The target is a GNAT family N-acetyltransferase from Bacilli.

Target sequence: MSYLKQERENVMVEVYELKNKPDYFERAVQIFWNQWGTEKNFKFYHDCMLHSLNTNSELPSFYIAIENESIIGTYALLRNDLISRQDIFPWLACLYVSPEQRGRKIGSQLMKHALQETEKKGHSKLYLCTSLNGYYEKYGWIHITNAFIFTGDETKVYEASTLN

Starting binder: SRFLRILILILLYYNSSDKDEAIEFLSKVIEDLDDEFDGFDSDNNDDDFEEYQYVYDVAQDMLEELRRR

The predicted pose of the binder on its target:
């Protein structure tokens, strides 16, 4: 039955807001840019994340999962991720788990952490957008509407409750 | 590729005469894929995700059909 993969150890990982781990800043910027960026927008990521370190605003906020002094996962909470629904926030964005760390349920832990952080910031709902079908439903997110990304393509808007 | 091997196994079990064994196998494939690809975002630069989503969808469709029979 288990010919497809070996059992993975499920370990709780430590997740930190980046502003509380400034010595990881440059490495975090590189990871965010590698996963989401283009050859032209490194400065966008660097500048955005730099100004999140010493702000009185609660958003944007950037998070890193650290194990053995390595970043193994990320996410961000944003006011908007260039989505036509500018009337709702906050948004979960930039969810990433290092490929070497797959099979450890780190992504589920990051999504739960994001919901907790969103509640602490005073929000009862958290949103995300995706082109995927059926993926986020597995984690309890609800497809509530469709919208459009900045480039014009249609996307799906998902909602999760932060209360519980 | 690894995903091609998984697809071949899915098809073999789906077409087997032992319906309960096929359901058990497909359920385990789905569970293993979920565990491995937990935390993926569709907009990242990772090429593996499209193949994962395809295999996952095939397995789910076949599992649902077997359970209806």
């Amino acid at each position: 039955m288990s010919y497809l993969k070996q059992e993975r150890e499920n370990v709780m990982v430590e997740v930190y807001e980046l502003k509380n781990k400034p010595d990881y800043f440059e490495r975090a910027v590189q990871i965010f840019w590698n996963q989401w960026g283009t050859e032209k927008n490194f400065k966008f990521y660097h500048d955005c994340m730099l100004h999140s370190l010493n702000t009185n605003s609660e958003l944007p906020s950037f998070y890193i999962a650290i194990e053995n002094e390595s970043i193994i996962g990320t996410y961000a909470l944003l006011r908007n991720d260039l989505i036509s629904r500018q009337d709702i926030f906050p948004w979960l964005a930039c969810l990433y788990v290092s490929p070497e760390q797959r099979g450890r349920k780190i992504g589920s832990q990051l999504m739960k952490h994001a919901l907790q952080e969103t509640e602490k910031k005073g929000h009862s709902k958290l949103y995300l957008c995706t082109s995927l079908n059926g993926y986020y439903e597995k984690y309890g997110w609800i497809h509530i509407t469709n919208a459009f990304i900045f480039t014009g393509d249609e996307t799906k808007v998902y909602e999760a409750s932060t209360l519980n | 590729s690894r995903f091609l091997r998984i697809l071949i196994l899915i098809l073999l079990y789906y077409n087997s005469s032992d319906k309960d064994e096929a359901i058990e196998f497909l359920s385990k494939v789905i569970e293993d894929l979920d565990d491995e690809f937990d935390g993926f975002d569709s907009d990242n630069n990772d090429d593996d995700f499209e193949e994962y989503q395809y295999v996952y969808d095939v397995a789910q469709d076949m599992l649902e059909e077997l359970r209806r029979r």

All structures and binding effects here are a model's predictions, presumably reasonable but not measured.

The first mutant, E31->D + F40->Y, is predicted to bind less strongly than its parent, the starting design. It shortens an acid in the binder's second helix and adds a hydroxyl to a ring in the following loop. Neither sequence settles into a reliable position on the target, so contacts cannot explain the difference.

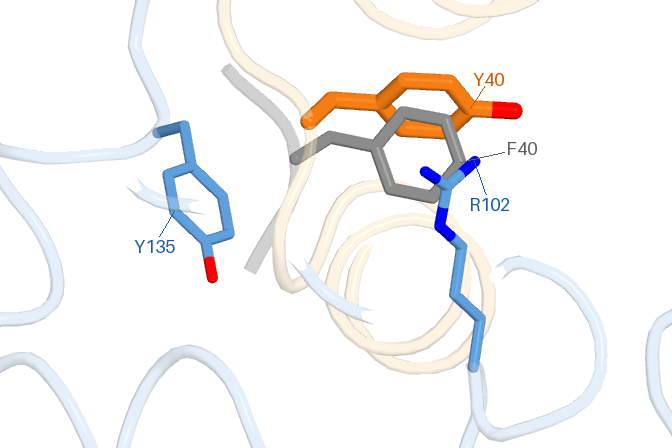
F40->Y near target R102 and Y135, with the old side chain in gray, the new one in orange and target residues in blue. Throughout, dashed lines are the polar contacts of just the one model drawn; some don't hold up in repeat predictions, and the text doesn't count them.

For V29->I + F37->D, predicted affinity goes down. Both substitutions are in the second helix, where one adds a little hydrophobic bulk and the other trades an aromatic ring for a charge. The placement on the target stays uncertain.

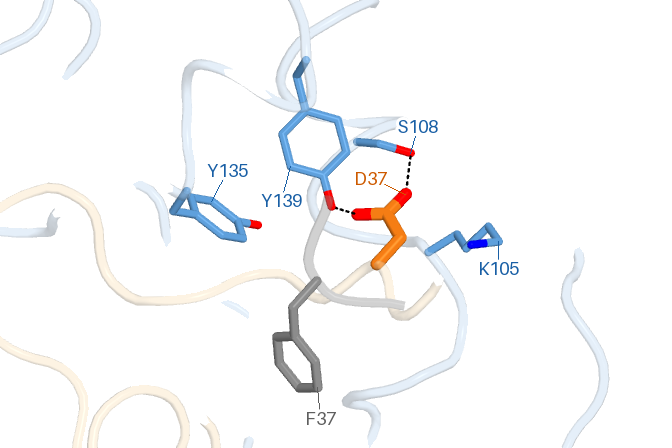
F37->D near target K105, S108, Y135 and Y139, with the old binder overlaid on the new pose.

It seems that E36->T + F40->I, placed in the parent, is unfavorable to predicted binding. The second helix loses a charge, and both new side chains branch close to the backbone, which limits their flexibility. No dependable interface emerges.

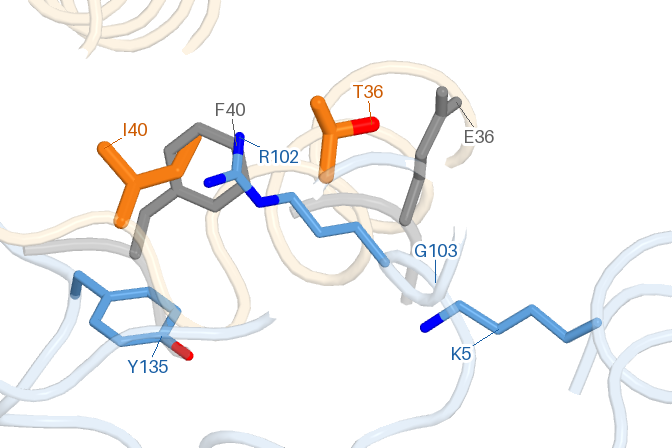
F40->I + E36->T with target K5, R102, G103 and Y135.

Carrying D41->E + F49->Y, the modelled complex appears less stable than the parent's. The loop acid grows longer but keeps its charge, and a ring in the third helix gains a hydroxyl. There are no trustworthy contacts to account for the drop.

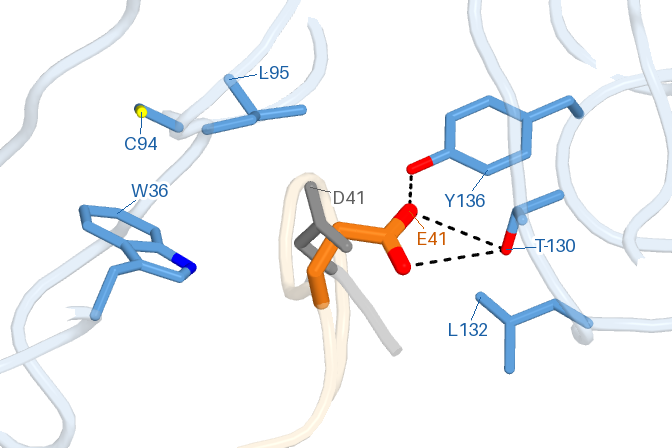
D41->E among target W36, C94, L95, T130, L132 and Y136.

The predicted affinity conferred by D38->E + D48->L trails that of the parent. Another loop aspartate is lengthened, while one in the third helix turns hydrophobic. With the binding mode unresolved, either could be responsible.

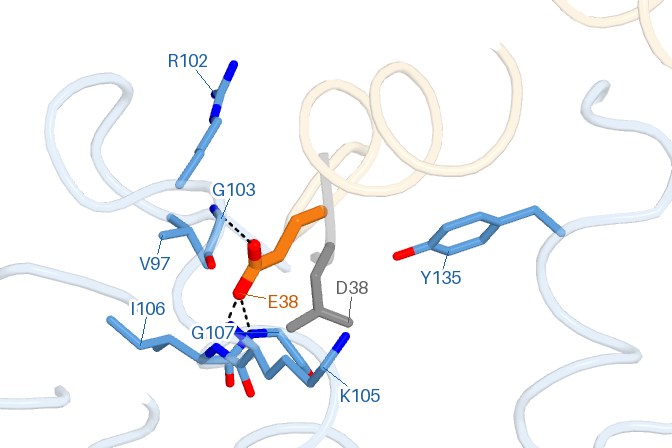
D38->E near target R102, G103, K105, I106 and G107.

The D43->P + Y52->N mutant is expected to bind less strongly than the parent. Proline restricts the loop's backbone, and asparagine replaces a large ring in the third helix. Either might disturb the binder's own shape, though the model offers no firm complex to check.

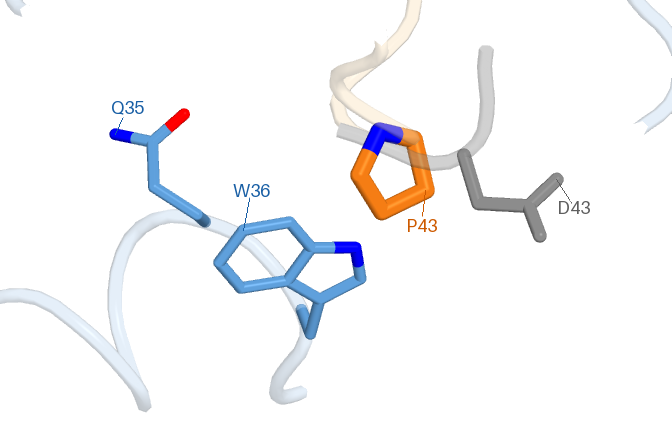
D43->P beside target Q35 and W36.

With N44->V + D48->E, predicted affinity stays about level. A loop amide becomes hydrophobic and a third-helix acid lengthens, without giving the binder a definite place to sit. The parent is retained.

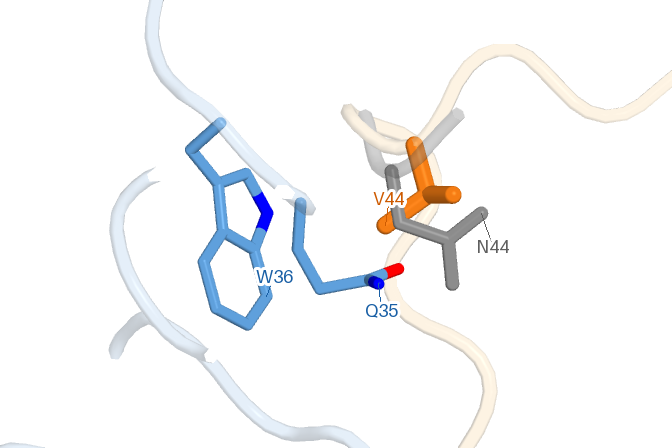
N44->V beside target Q35 and W36.

Placed in the parent, I6->K + F40->L looks unfavorable to computed binding. The first helix takes on a positive charge at a hydrophobic position, while loop position 40 stays greasy but loses its ring. Where the binder docks is still unclear.

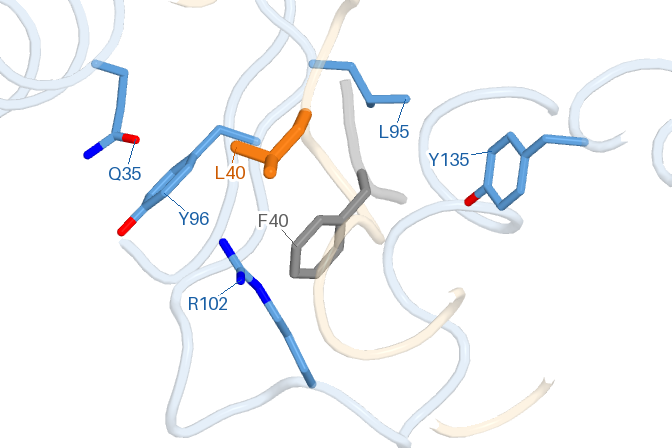
F40->L near target Q35, L95, Y96, R102 and Y135.

With D32->A + F37->M, the modelled complex appears less stable than the parent's. The second helix gives up an acid and swaps a rigid ring for a flexible chain. Both new residues usually suit helices, but no convincing interface follows.

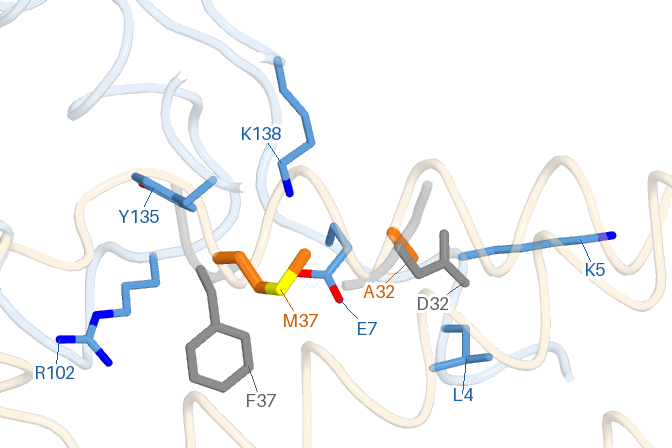
F37->M + D32->A with target L4, K5, E7, R102, Y135 and K138.

The affinity predicted for F25->W + N44->K falls short of the parent's. This enlarges a ring in the second helix and puts a positive charge in the acidic loop. The pose is too uncertain to say why that fares worse.

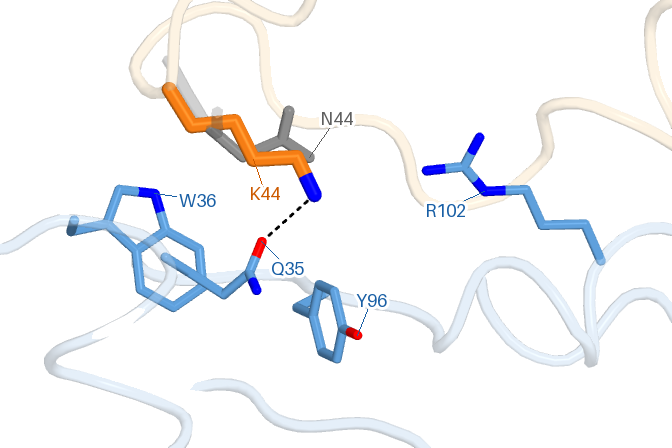
N44->K near target Q35, W36, Y96 and R102.

The D32->K + S42->N mutant is predicted to bind more weakly than the parent. It reverses a charge in the second helix and replaces a loop hydroxyl with a neutral amide, again without a credible docking position.

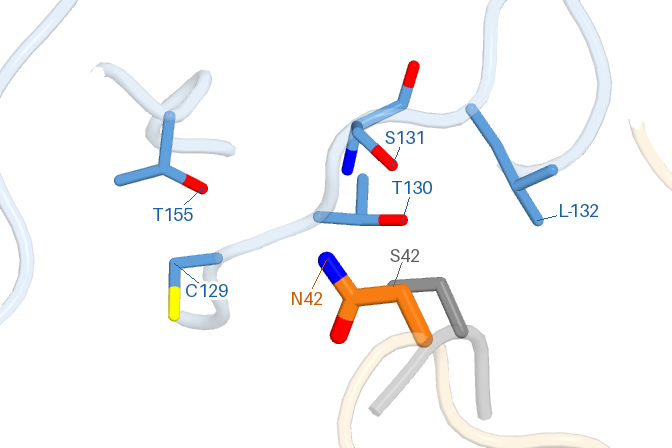
S42->N near target C129, T130, S131 and L132.

For D41->Q + S42->D, predicted affinity goes up, and this mutant becomes the parent. The binder now has a well-defined pose. Its Q41 hydrogen-bonds to the backbone of target L92, C94 and L95 and rests against A93 and L95. Next door, binder D42 hydrogen-bonds to target T130 and S131, including the S131 backbone, and packs against T130 and L132.

Glutamine can both donate and accept hydrogen bonds, which plausibly suits exposed backbone better than aspartate or glutamate, whose side chains only accept. At position 42, a carboxylate may engage the target's hydroxyls better than serine or asparagine. The substitutions arrive together, so neither can claim the gain alone.

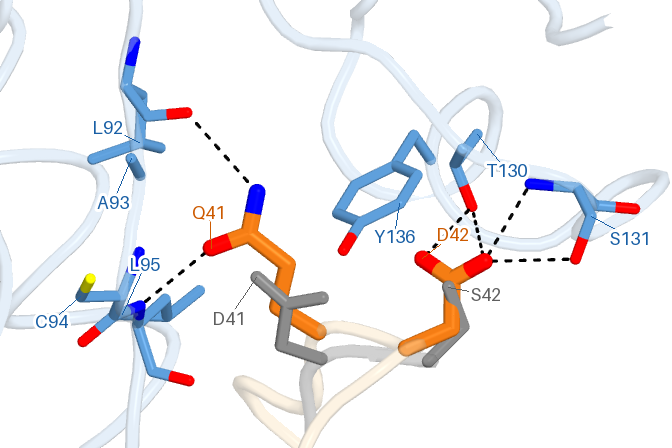
D41->Q + S42->D with target L92, A93, C94, L95, T130 and S131.

In this new parent, F40->Y + N45->L seems strongly unfavorable to predicted binding, and the defined pose is lost. Binder F40 had leaned on target R102, with its backbone hydrogen-bonded to Y135 and Y136. Binder N45 had hydrogen-bonded to the backbone of target N34 and G37 and packed against Q35. Leucine's side chain cannot make those bonds, a likely cost, but tyrosine at 40 has now appeared in two poorer mutants and may share the blame.

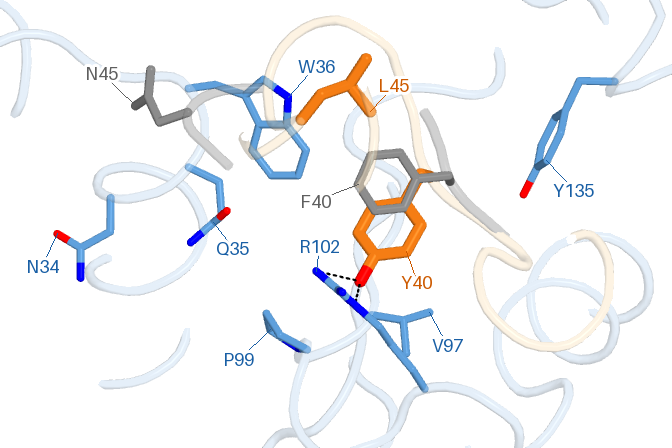
F40->Y + N45->L with target N34, Q35, W36, R102 and Y135.

Carrying E36->Y + F40->Q, the modelled complex appears far more stable than the parent's, and both substitutions carry forward. Binder E36 had packed against target R102, which Y36 only grazes. Q40 keeps the old ring's packing on R102 and its backbone bond to Y136, but loses the one to Y135.

The pose also shifts. Binder D35 now packs against target G103, F37 against L132 and D38 against R102, while D35 gives up a salt bridge to K105 and D38 its hydrogen bonds to S108. These exchanges do not readily explain so large a gain. Perhaps a flexible, polar residue at 40 lets the loop seat better than a ring or a branched hydrocarbon, though Y36 could also contribute.

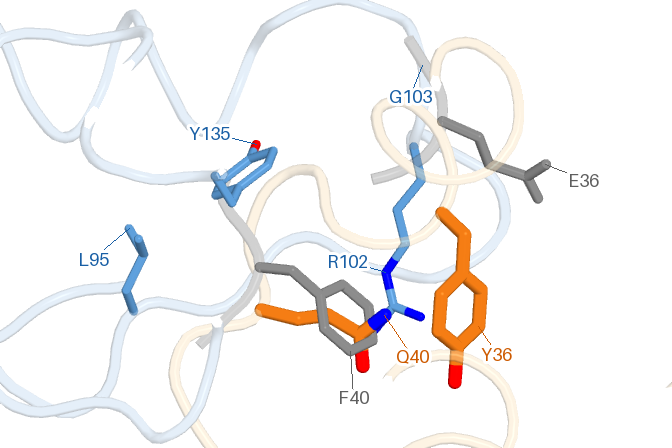
F40->Q + E36->Y with target L95, R102, G103 and Y135.

The predicted affinity conferred by D34->Y + D38->N trails far behind the parent's, and the binder no longer docks reliably. Its D34 had formed a salt bridge with target K138 and packed on Y135. Its D38 had hydrogen-bonded to the target backbone from G103 through G107, where a loop runs into the start of a helix. Backbone NH groups in such places often cradle an anion, so even the similarly sized asparagine is probably a poor stand-in. Both charges vanish at once, however, and their costs cannot be separated.

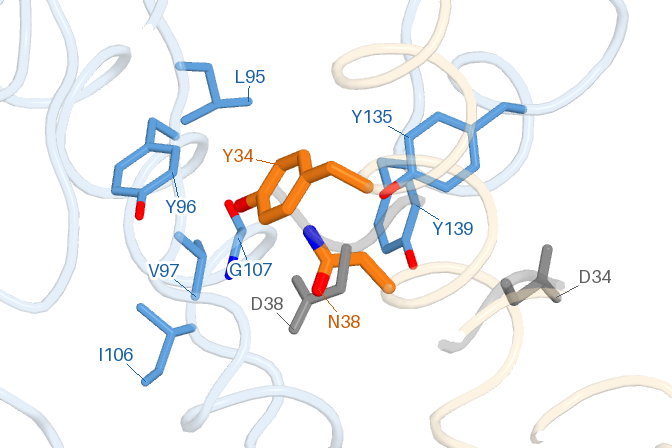
D38->N + D34->Y with target V97, I106, G107, Y135 and Y139.

The L4->E + Q53->A mutant is predicted to bind more strongly than the parent and takes its place. Position 4, in the first helix, makes no lasting target contact as either residue. In the third helix, Q53 had hydrogen-bonded to target S131 and packed against S131 and L132, whereas alanine just brushes L132.

Meanwhile, binder D38 regains its bond to the backbone of target S108, Q41 its packing on A93 and D42 its bond to T130. D38 lets go of R102 and the R104 backbone, and D35 loses a backbone bond to G103. A smaller residue at 53 may leave the loop room to settle, although E4 could be acting through the binder's fold.

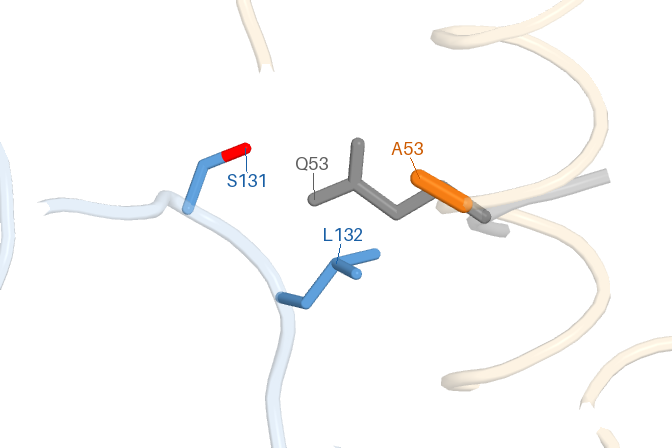
Q53->A beside target S131 and L132.

That last mutant is the best overall, with a confidently modelled interface and far better predicted binding than the start. It carries L4->E + E36->Y + F40->Q + D41->Q + S42->D + Q53->A.

Final binder: SRFERILILILLYYNSSDKDEAIEFLSKVIEDLDDYFDGQQDDNNDDDFEEYAYVYDVAQDMLEELRRR

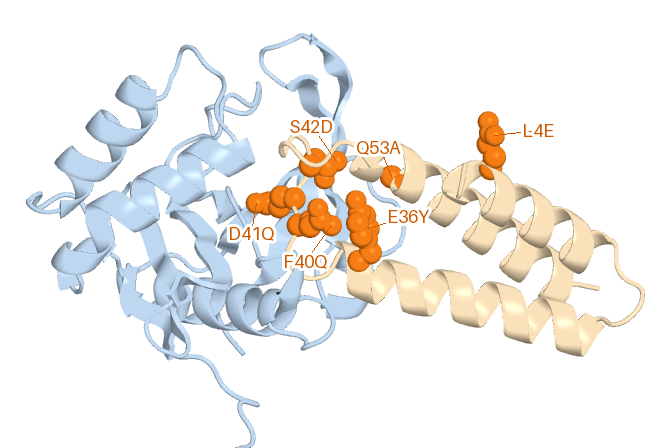
The whole final complex, with the target in pale blue, the binder in pale orange and side chains that differ from the start as orange spheres.

For this target, the predictions favor a polar binder loop that reaches exposed backbone. That means aspartate at 38 for the backbone of target K105 through S108, glutamine at 41 for that of L92, C94 and L95, and asparagine at 45 for that of N34, Q35 and G37. Aspartate at 42 engages T130 and S131, and glutamine at 40 lies against R102. Binder G39 adds a backbone bond to target V97, and N44 rests on W36.

Around this core, the model places acids at binder 34 and 46 against target K138 and R102. Aromatic rings at binder 37, 49 and 56 cover target L132 and Y135, while binder D57 and Q60 hydrogen-bond to N133. A small residue at 53 appears sufficient.

The predictions argue most against removing the charges at 34 and 38 together, and against leucine at 45 combined with tyrosine at 40. More tentatively, they discourage hydrophobic residues at 40 and an acid at 41. Since every substitution was tried with a partner, these preferences are firmer for the pairs than for any single residue.